# Mutations at the interface of a nanobody with an ABM domain-containing protein

The target was an ABM domain-containing protein with the sequence: MLHVPAYITAKPGMREAVLREFRANMPDVHAEEDCIEYVPVVDLPAFGPSQTELGPDTFVVVEKWASPEALRAHAVAPHMRAYSEGTADMIETRVIHVLSPL

The starting nanobody, numbered sequentially and not by an antibody scheme, was: QLQLVESGGGLVQAGGSMRLSCAASGTLPIVLMGWHRQAPGKQRELVARIKDGRTLYDDSVKGRFTISRDNTKNTVYLQMNSLKVEDTAVYYCAALVTPDADDPYRYLKYWGQGTQVTVSS

The two are predicted to dock like this:
């Protein structure tokens, strides 16, 4: 079991365009054998001062994968290549952590 | 519930052709159907899928394999031409459904039982 928070920062004004492409790709990702969780999330509005905000240009993909092999297979999948090519001009940064539960 | 019934498979000489079929039964809305394969000691990997009439192929099978779907029968086909020994694997039909119209991003995936394809030199 791997936990993968992926922080995707779009270029200013482009987050919804990236999310459109992301959502179109979600069925292909969920069809992968060992995809357990793959969901885009954004700031909860007006939560309060304890929240460190991601900001209007960032979304996080909350991912769970059955194994490191599953995640490596995901990284090279044809649908991921197509998604990456289609969004490359819209994304500013990606910060991805591959985490093991304690 | 959704059930996937695969047919086809077997032994074929390199350079030969084979067609796999997978029929889906059930009432759940199907978003995507496709074929995956698992060679001995390897991860199950995508071969081809069809989603909203659009096809996607792994690079290793482009130009040799063709996926098609008959929506009236909820059946997906994989035509495999110019088969190579490297295509030897168990082939699994896959379907992805959205069981809840009010939550269109909640998915369930279903697998067939798998069918062996063996390509001899």

All structures and changes in binding described here were computed, and none was measured.

## CDR2 and the target's Asp28

The R49K/L56V mutant was predicted to bind far worse than the starting design, which remained the baseline. In CDR2, Lys49 kept the salt bridge that Arg49 had made with target Asp28 and added a hydrogen bond to target His79. The shorter Val56, however, lost the leucine's packing against target Pro78 and His79, and framework contacts with target Asp34, Pro78 and Arg81 disappeared. These losses plausibly outweighed the gains, which included a contact between binder Tyr105 and target Pro40.

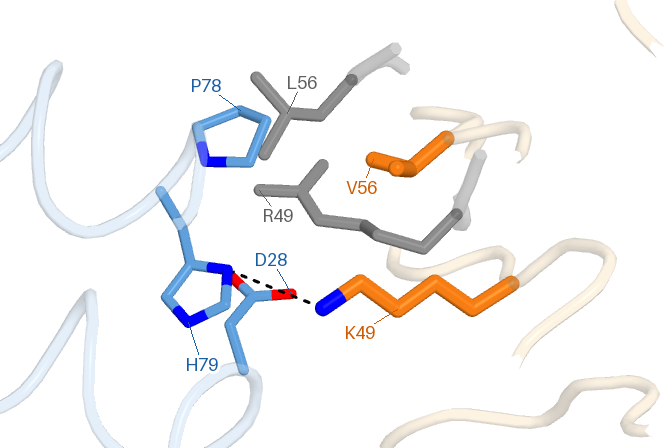
R49K/L56V beside target Asp28, Pro78 and His79, with old side chains in gray, new ones in orange and target residues in blue. Each close-up shows one of several predicted models, with close polar atoms joined by dashes; the description keeps to bonds found in a majority of the models.

## CDR3 and the helix around the target's Pro27

When L96N/Y107R was applied, contact with the target was expected to weaken sharply. In CDR3, Leu96 and Tyr107 had both rested on target Pro27 and His30, with the tyrosine also reaching Met26. The mutant could not be placed reliably, perhaps because an amide and a charged group were poor covers for this largely nonpolar patch.

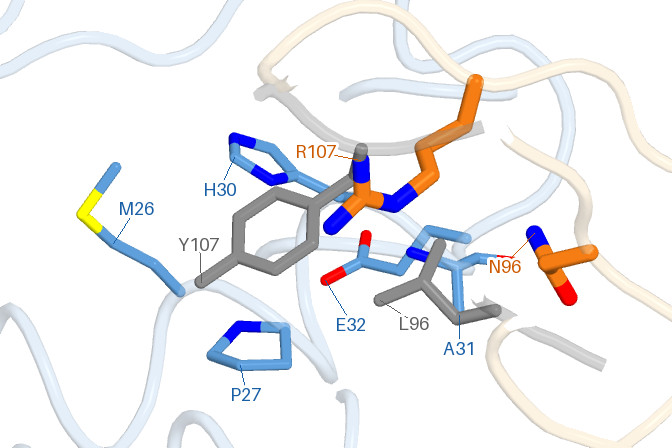
L96N/Y107R near target Met26, Pro27 and His30.

The predicted outcome of L96V/K109L was a gain in binding. In CDR3, Val96 retained the packing against target Pro27 and His30 and added Ala31. Leu109 stayed on target Ala31 but gave up the lysine's hydrogen bonds to the backbone of target His30, Glu32, Glu33 and Cys35. Binder Lys51 and Tyr105 gained packing on target Asp28 and Pro40, respectively, while several framework contacts lapsed. Nonpolar cover around the alanine may have been worth more than hydrogen bonds that compete with water. Both mutations were carried into the new baseline.

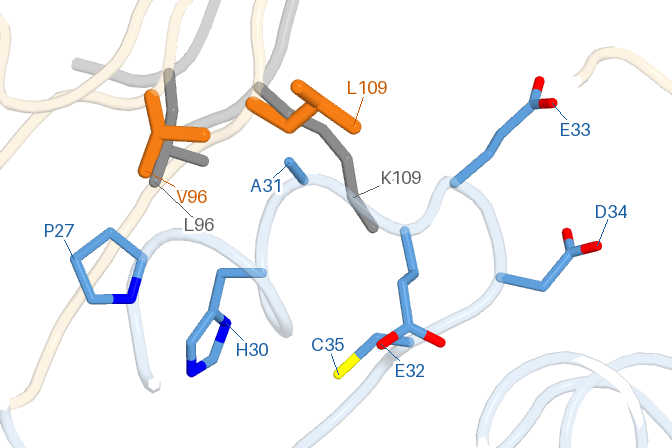
L96V/K109L beside target Pro27 and the stretch from His30 to Cys35.

If V96L/Y105V was applied to this baseline, binding was predicted to go down. Restoring Leu96 removed that position's contact with target Ala31. Further along CDR3, Tyr105 had spanned target Arg23, Met26 and Pro40, whereas valine reached only Met26, and binder Tyr107 lost its own contact with that methionine. Valine was probably too small to replace the ring, although the reversion may also have contributed.

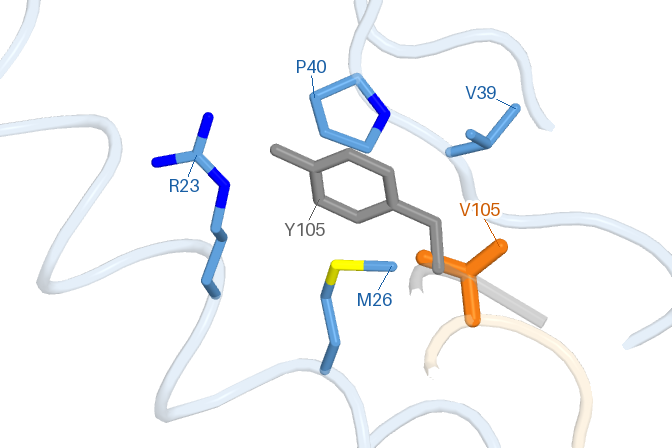
Y105V among target Arg23, Met26, Val39 and Pro40.

## The three CDRs along the target's helical face

According to the prediction, the L32K/L56I mutant bound far worse than the baseline. Leu32 in CDR1 had lain against target Pro27, Asp28 and Ala31, and Leu56 in CDR2 against target Pro78 and His79. No dependable arrangement emerged for the mutant. Burying a lysine may have been costly despite the nearby aspartate, and the earlier branching of isoleucine may also have fitted poorly.

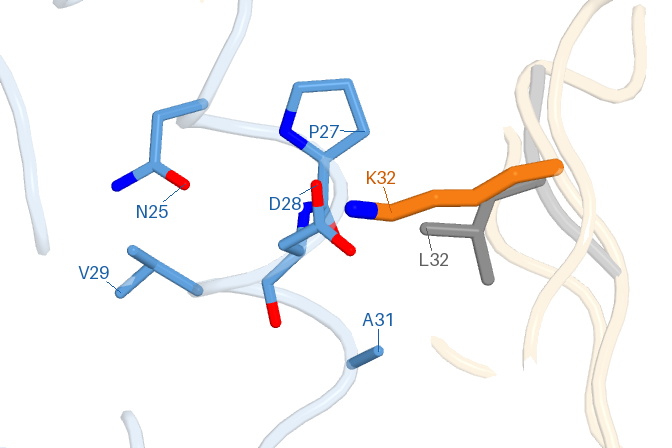
L32K near target Pro27, Asp28 and Ala31, with the mutant laid onto the baseline pose.

The Y105P/L109V mutant probably bound worse, as modelled. Pro105 made no lasting contact where the tyrosine had covered target Arg23, Met26 and Pro40, and Val109 only grazed target His30 and Ala31. Binder Val96 also left target His30, and binder Trp111 left target Glu33. New polar contacts from the framework apparently did not compensate for the thinner CDR3 packing.

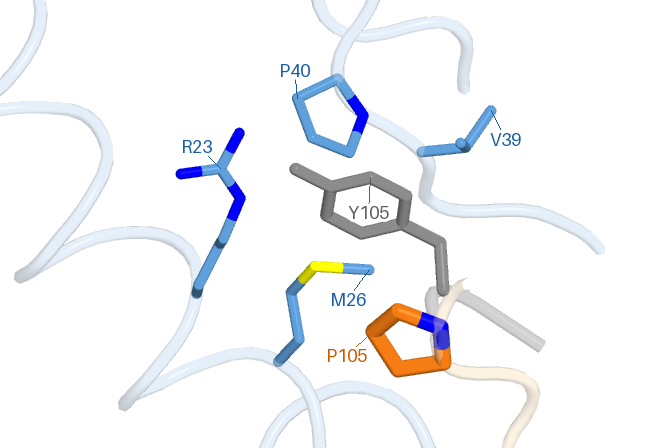
Y105P beside target Arg23, Met26, Val39 and Pro40.

With L32Q/Y107M applied, the hold on the target was expected to weaken. Binder Gln32 kept contact with target Pro27 and hydrogen-bonded to Asp28, but lost the leucine's packing on Asp28 and Ala31. Binder Met107 touched the same target residues as the tyrosine had, namely Met26, Pro27 and His30. The decline could reflect reduced CDR1 packing, the exchange of a rigid ring for a flexible chain, or both.

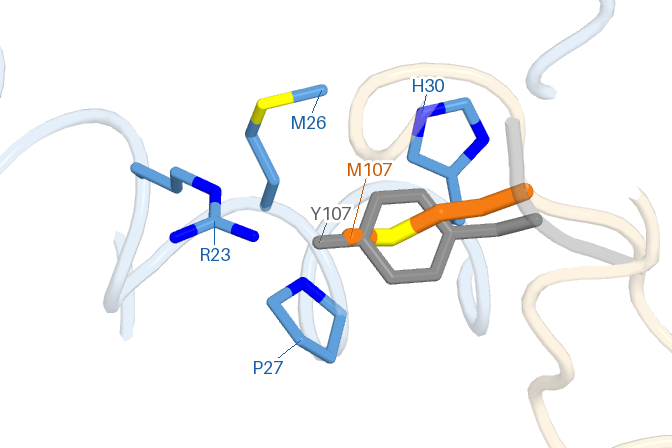
Y107M against target Arg23, Met26, Pro27 and His30.

The computed outcome of L32F/R49Q was a large loss of binding. Neutral glutamine could not reproduce the salt bridge from binder Arg49 to target Asp28, and phenylalanine added bulk where binder Leu32 had met the same aspartate and its neighbours. Lost charge pairing and crowding were both plausible causes, but the mutant's placement was too uncertain to show either.

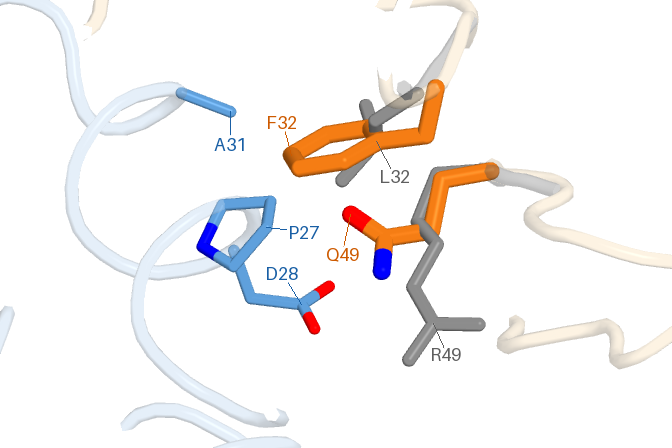
L32F/R49Q superimposed on the baseline pose, with target Pro27, Asp28 and Ala31.

If K51L/L109R was introduced, binding was predicted to fall. In CDR2, Leu51 kept only the contact with target Pro27, losing the lysine's salt bridge and packing with Asp28 and its hydrogen bond to the Ala24 backbone. Binder Arg109 recovered the backbone hydrogen bonds once made by Lys109 and lay against target Ala31 and Glu33. That network seemed unable to offset the loss of a well-placed positive charge in CDR2.

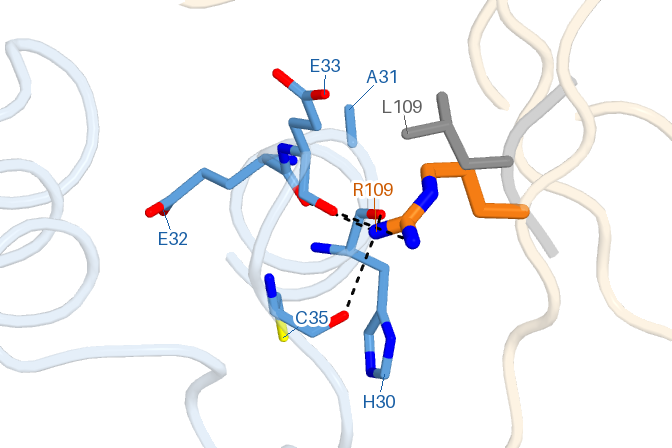
L109R beside target His30, Ala31, Glu32, Glu33 and Cys35.

The prediction placed L32K/L56V far below the baseline in binding. No trustworthy complex was obtained, so only the former contacts offered guidance. The mutant again put a charge where binder Leu32 had covered target Pro27, Asp28 and Ala31, and it shortened the CDR2 side chain that had reached target Pro78 and His79. Either change could have disrupted hydrophobic packing.

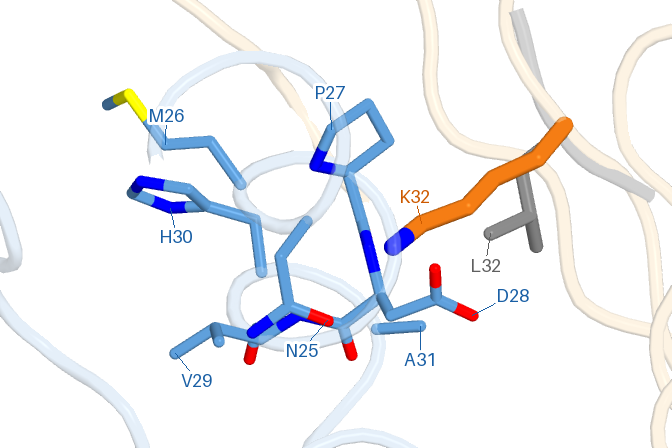
L32K laid onto the baseline pose, alongside target Asn25 through Ala31.

## The patch at the target's Pro78 and the neighbouring helix

The L56Y/L109Y mutant was predicted to bind much more weakly. Tyrosines replaced the binder leucines that had touched target Pro78 and His79 at one site and target Ala31 at the other, and the nanobody found no well-defined position. The larger rings or their hydroxyl groups may have been hard to accommodate at either site.

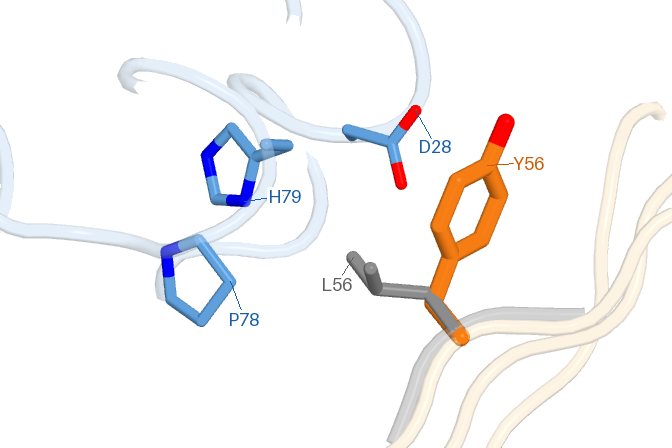
L56Y overlaid on the baseline pose, near target Asp28, Pro78 and His79.

When L56H/V96M was applied, the interaction was expected to weaken greatly. Histidine brought a polar ring to the binder position facing target Pro78 and His79, while methionine lengthened a side chain that had fitted among target Pro27, His30 and Ala31. Because the resulting geometry was unreliable, excess polarity and crowding remained conjectures.

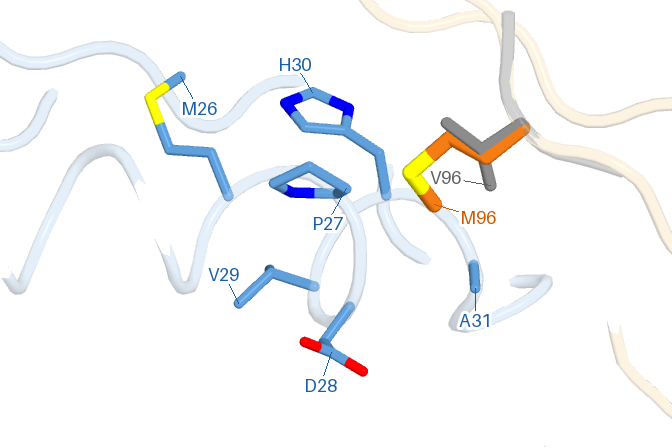
V96M laid onto the baseline pose, beside target Met26 through Ala31.

The predicted result of L32P/L56V was a severe loss of binding. The binder leucines had covered the patches around target Pro27 and Pro78, and without them no convincing binding mode was found. Proline restricts the backbone and may have distorted CDR1, while Val56 had already failed to reach its patch in the first mutant.

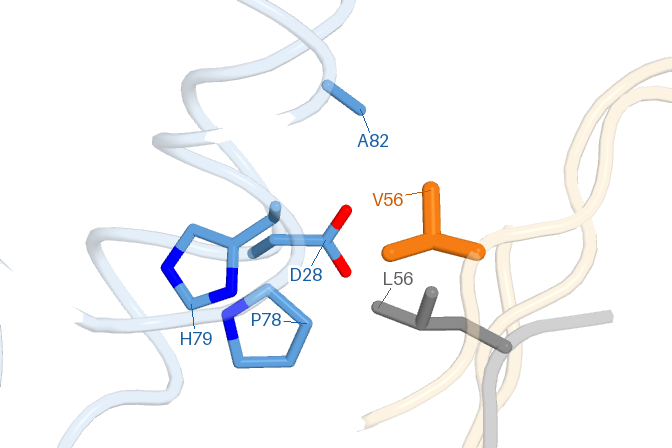
L56V near target Asp28, Pro78, His79 and Ala82.

## Contacts around the target's Arg23, Met26 and Asp28

If L32V/Y105I was applied, binding was computed to drop steeply. Binder Val32 retained target Pro27 but not Asp28 or Ala31, and binder Ile105 retained target Met26 but not Arg23 or Pro40. The binder's Lys51 and Val96 also lost their packing on target Pro27, suggesting that the smaller side chains loosened the interface beyond their own sites.

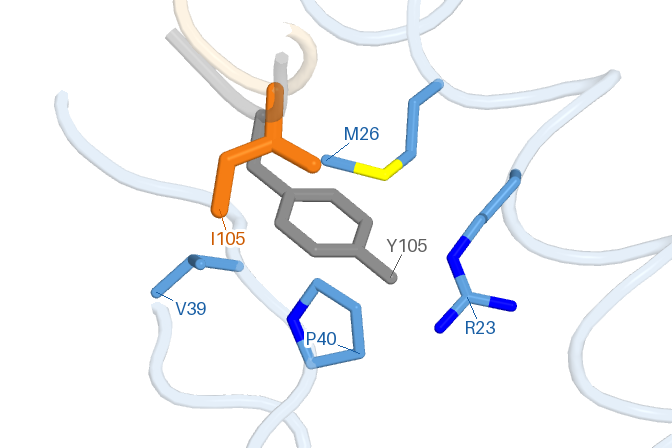
Y105I among target Arg23, Met26, Val39 and Pro40.

According to the prediction, Y105F/Y107L bound far worse than the baseline. Together, the two CDR3 tyrosines had covered target Arg23, Met26, Pro27, His30 and Pro40. The mutant lacked the hydroxyl at binder position 105 and the aromatic ring at 107. Its orientation on the target was unresolved, so the contacts did not reveal which loss mattered.

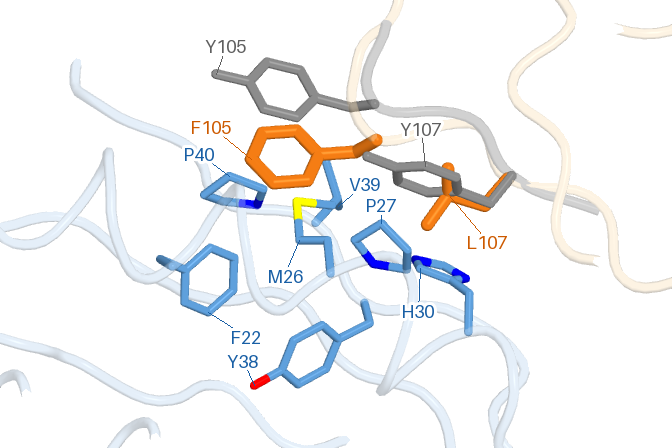
Y105F/Y107L superimposed on the baseline pose, near target Met26, Pro27, His30 and Pro40.

The L56F/Y107F mutant was predicted to bind better. Binder Phe56 rested on target Pro78, though without the leucine's contact with His79. Binder Phe107 kept the tyrosine's packing on target Met26, Pro27 and His30 and extended it to Arg23, which also gained a hydrogen bond from the backbone of binder Pro104. Aromatic faces pack well against proline, and each phenylalanine met one, which may explain the gain, although their contributions were not separated. Both mutations joined the baseline.

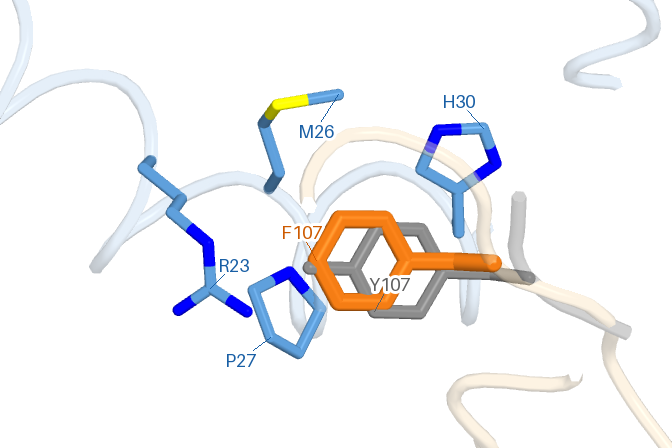
Y107F against target Arg23, Met26, Pro27 and His30.

When R49Y/K51R was applied to the updated baseline, binding was expected to weaken. Binder Tyr49 exchanged the salt bridge with target Asp28 for a hydrogen bond and packed against Asp28 and Ala31, while binder Leu109 lost its contact with that alanine. Binder Arg51 preserved the lysine's polar interactions but not its packing on target Asp28. The aspartate may therefore have been better served by two positive partners than by one.

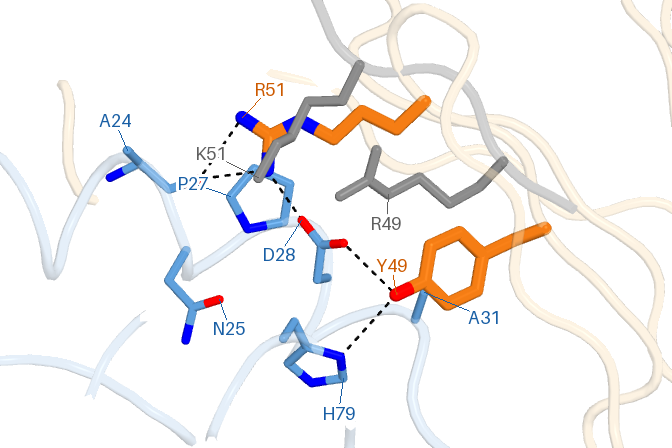
R49Y/K51R near target Ala24, Pro27, Asp28 and Ala31.

The modelled outcome of L32F/G53E was a large loss of binding. In the baseline, binder Leu32 lay against target Pro27 and Asp28, whereas Gly53 in CDR2 made no persistent contact. As with the earlier Phe32 mutant, no reliable complex emerged. This was consistent with crowding in CDR1, although replacing a flexible glycine with an acidic residue could also have disturbed CDR2.

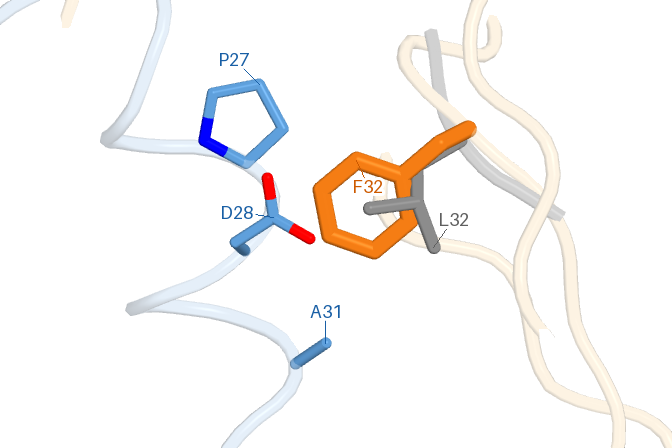
L32F laid onto the baseline pose, with target Pro27, Asp28 and Ala31.

If Y105D/F107V was introduced, binding was predicted to go down sharply. The nanobody adopted a different pose, in which its Asp105 formed a salt bridge with target Arg23 but lacked the tyrosine's contacts with Met26 and Pro40. Binder Val107 touched only target Pro27. The new charge pair appeared to be a poor exchange for the broad cover of two aromatic rings.

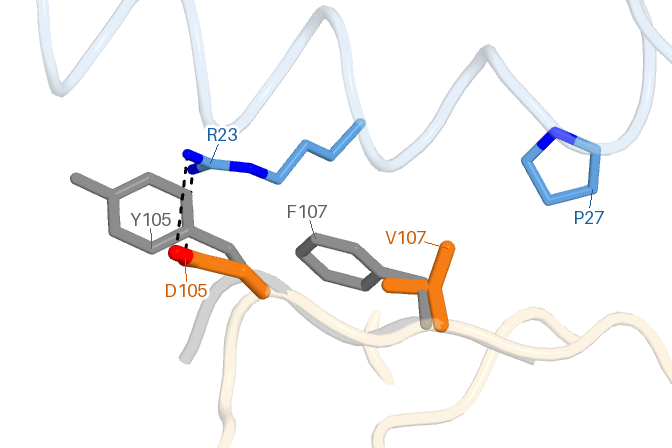
Y105D/F107V beside target Arg23 and Pro27, with the baseline binder laid onto the new pose.

## The interface as a whole

The best design carried L56F/L96V/Y107F/K109L and was predicted to bind far better than the starting nanobody, with a confidently modelled interface.

Its sequence was: QLQLVESGGGLVQAGGSMRLSCAASGTLPIVLMGWHRQAPGKQRELVARIKDGRTFYDDSVKGRFTISRDNTKNTVYLQMNSLKVEDTAVYYCAAVVTPDADDPYRFLLYWGQGTQVTVSS

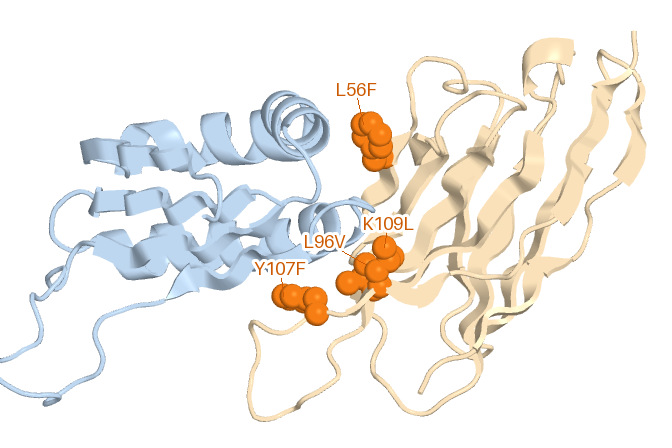
The final complex, with the target in pale blue, the binder in pale orange and side chains that differ from the start as orange spheres.

The predictions favored a binder that covered the target helix from Arg23 to Ala31 with hydrophobic side chains while pairing its Asp28 with positive charges. In CDR2, Arg49 and Lys51 supplied those charges, and Phe56 met target Pro78. In CDR1, Val31 and Leu32 lay on target Pro27. In CDR3, the preference was for aromatic rings at Tyr105 and Phe107, around target Arg23 and Met26, together with a compact Val96 and a nonpolar Leu109 at target Ala31. Framework Trp111 added packing on target Glu33.

The predictions disfavored mutants that replaced binder Leu32, removed a ring at 105 or 107, neutralized 49 or 51, or put a β-branched residue or polar ring at 56. Additional hydrogen bonds or salt bridges did not rescue mutants that had lost central packing. Because every mutant carried two mutations, these preferences applied most securely to the combinations tested.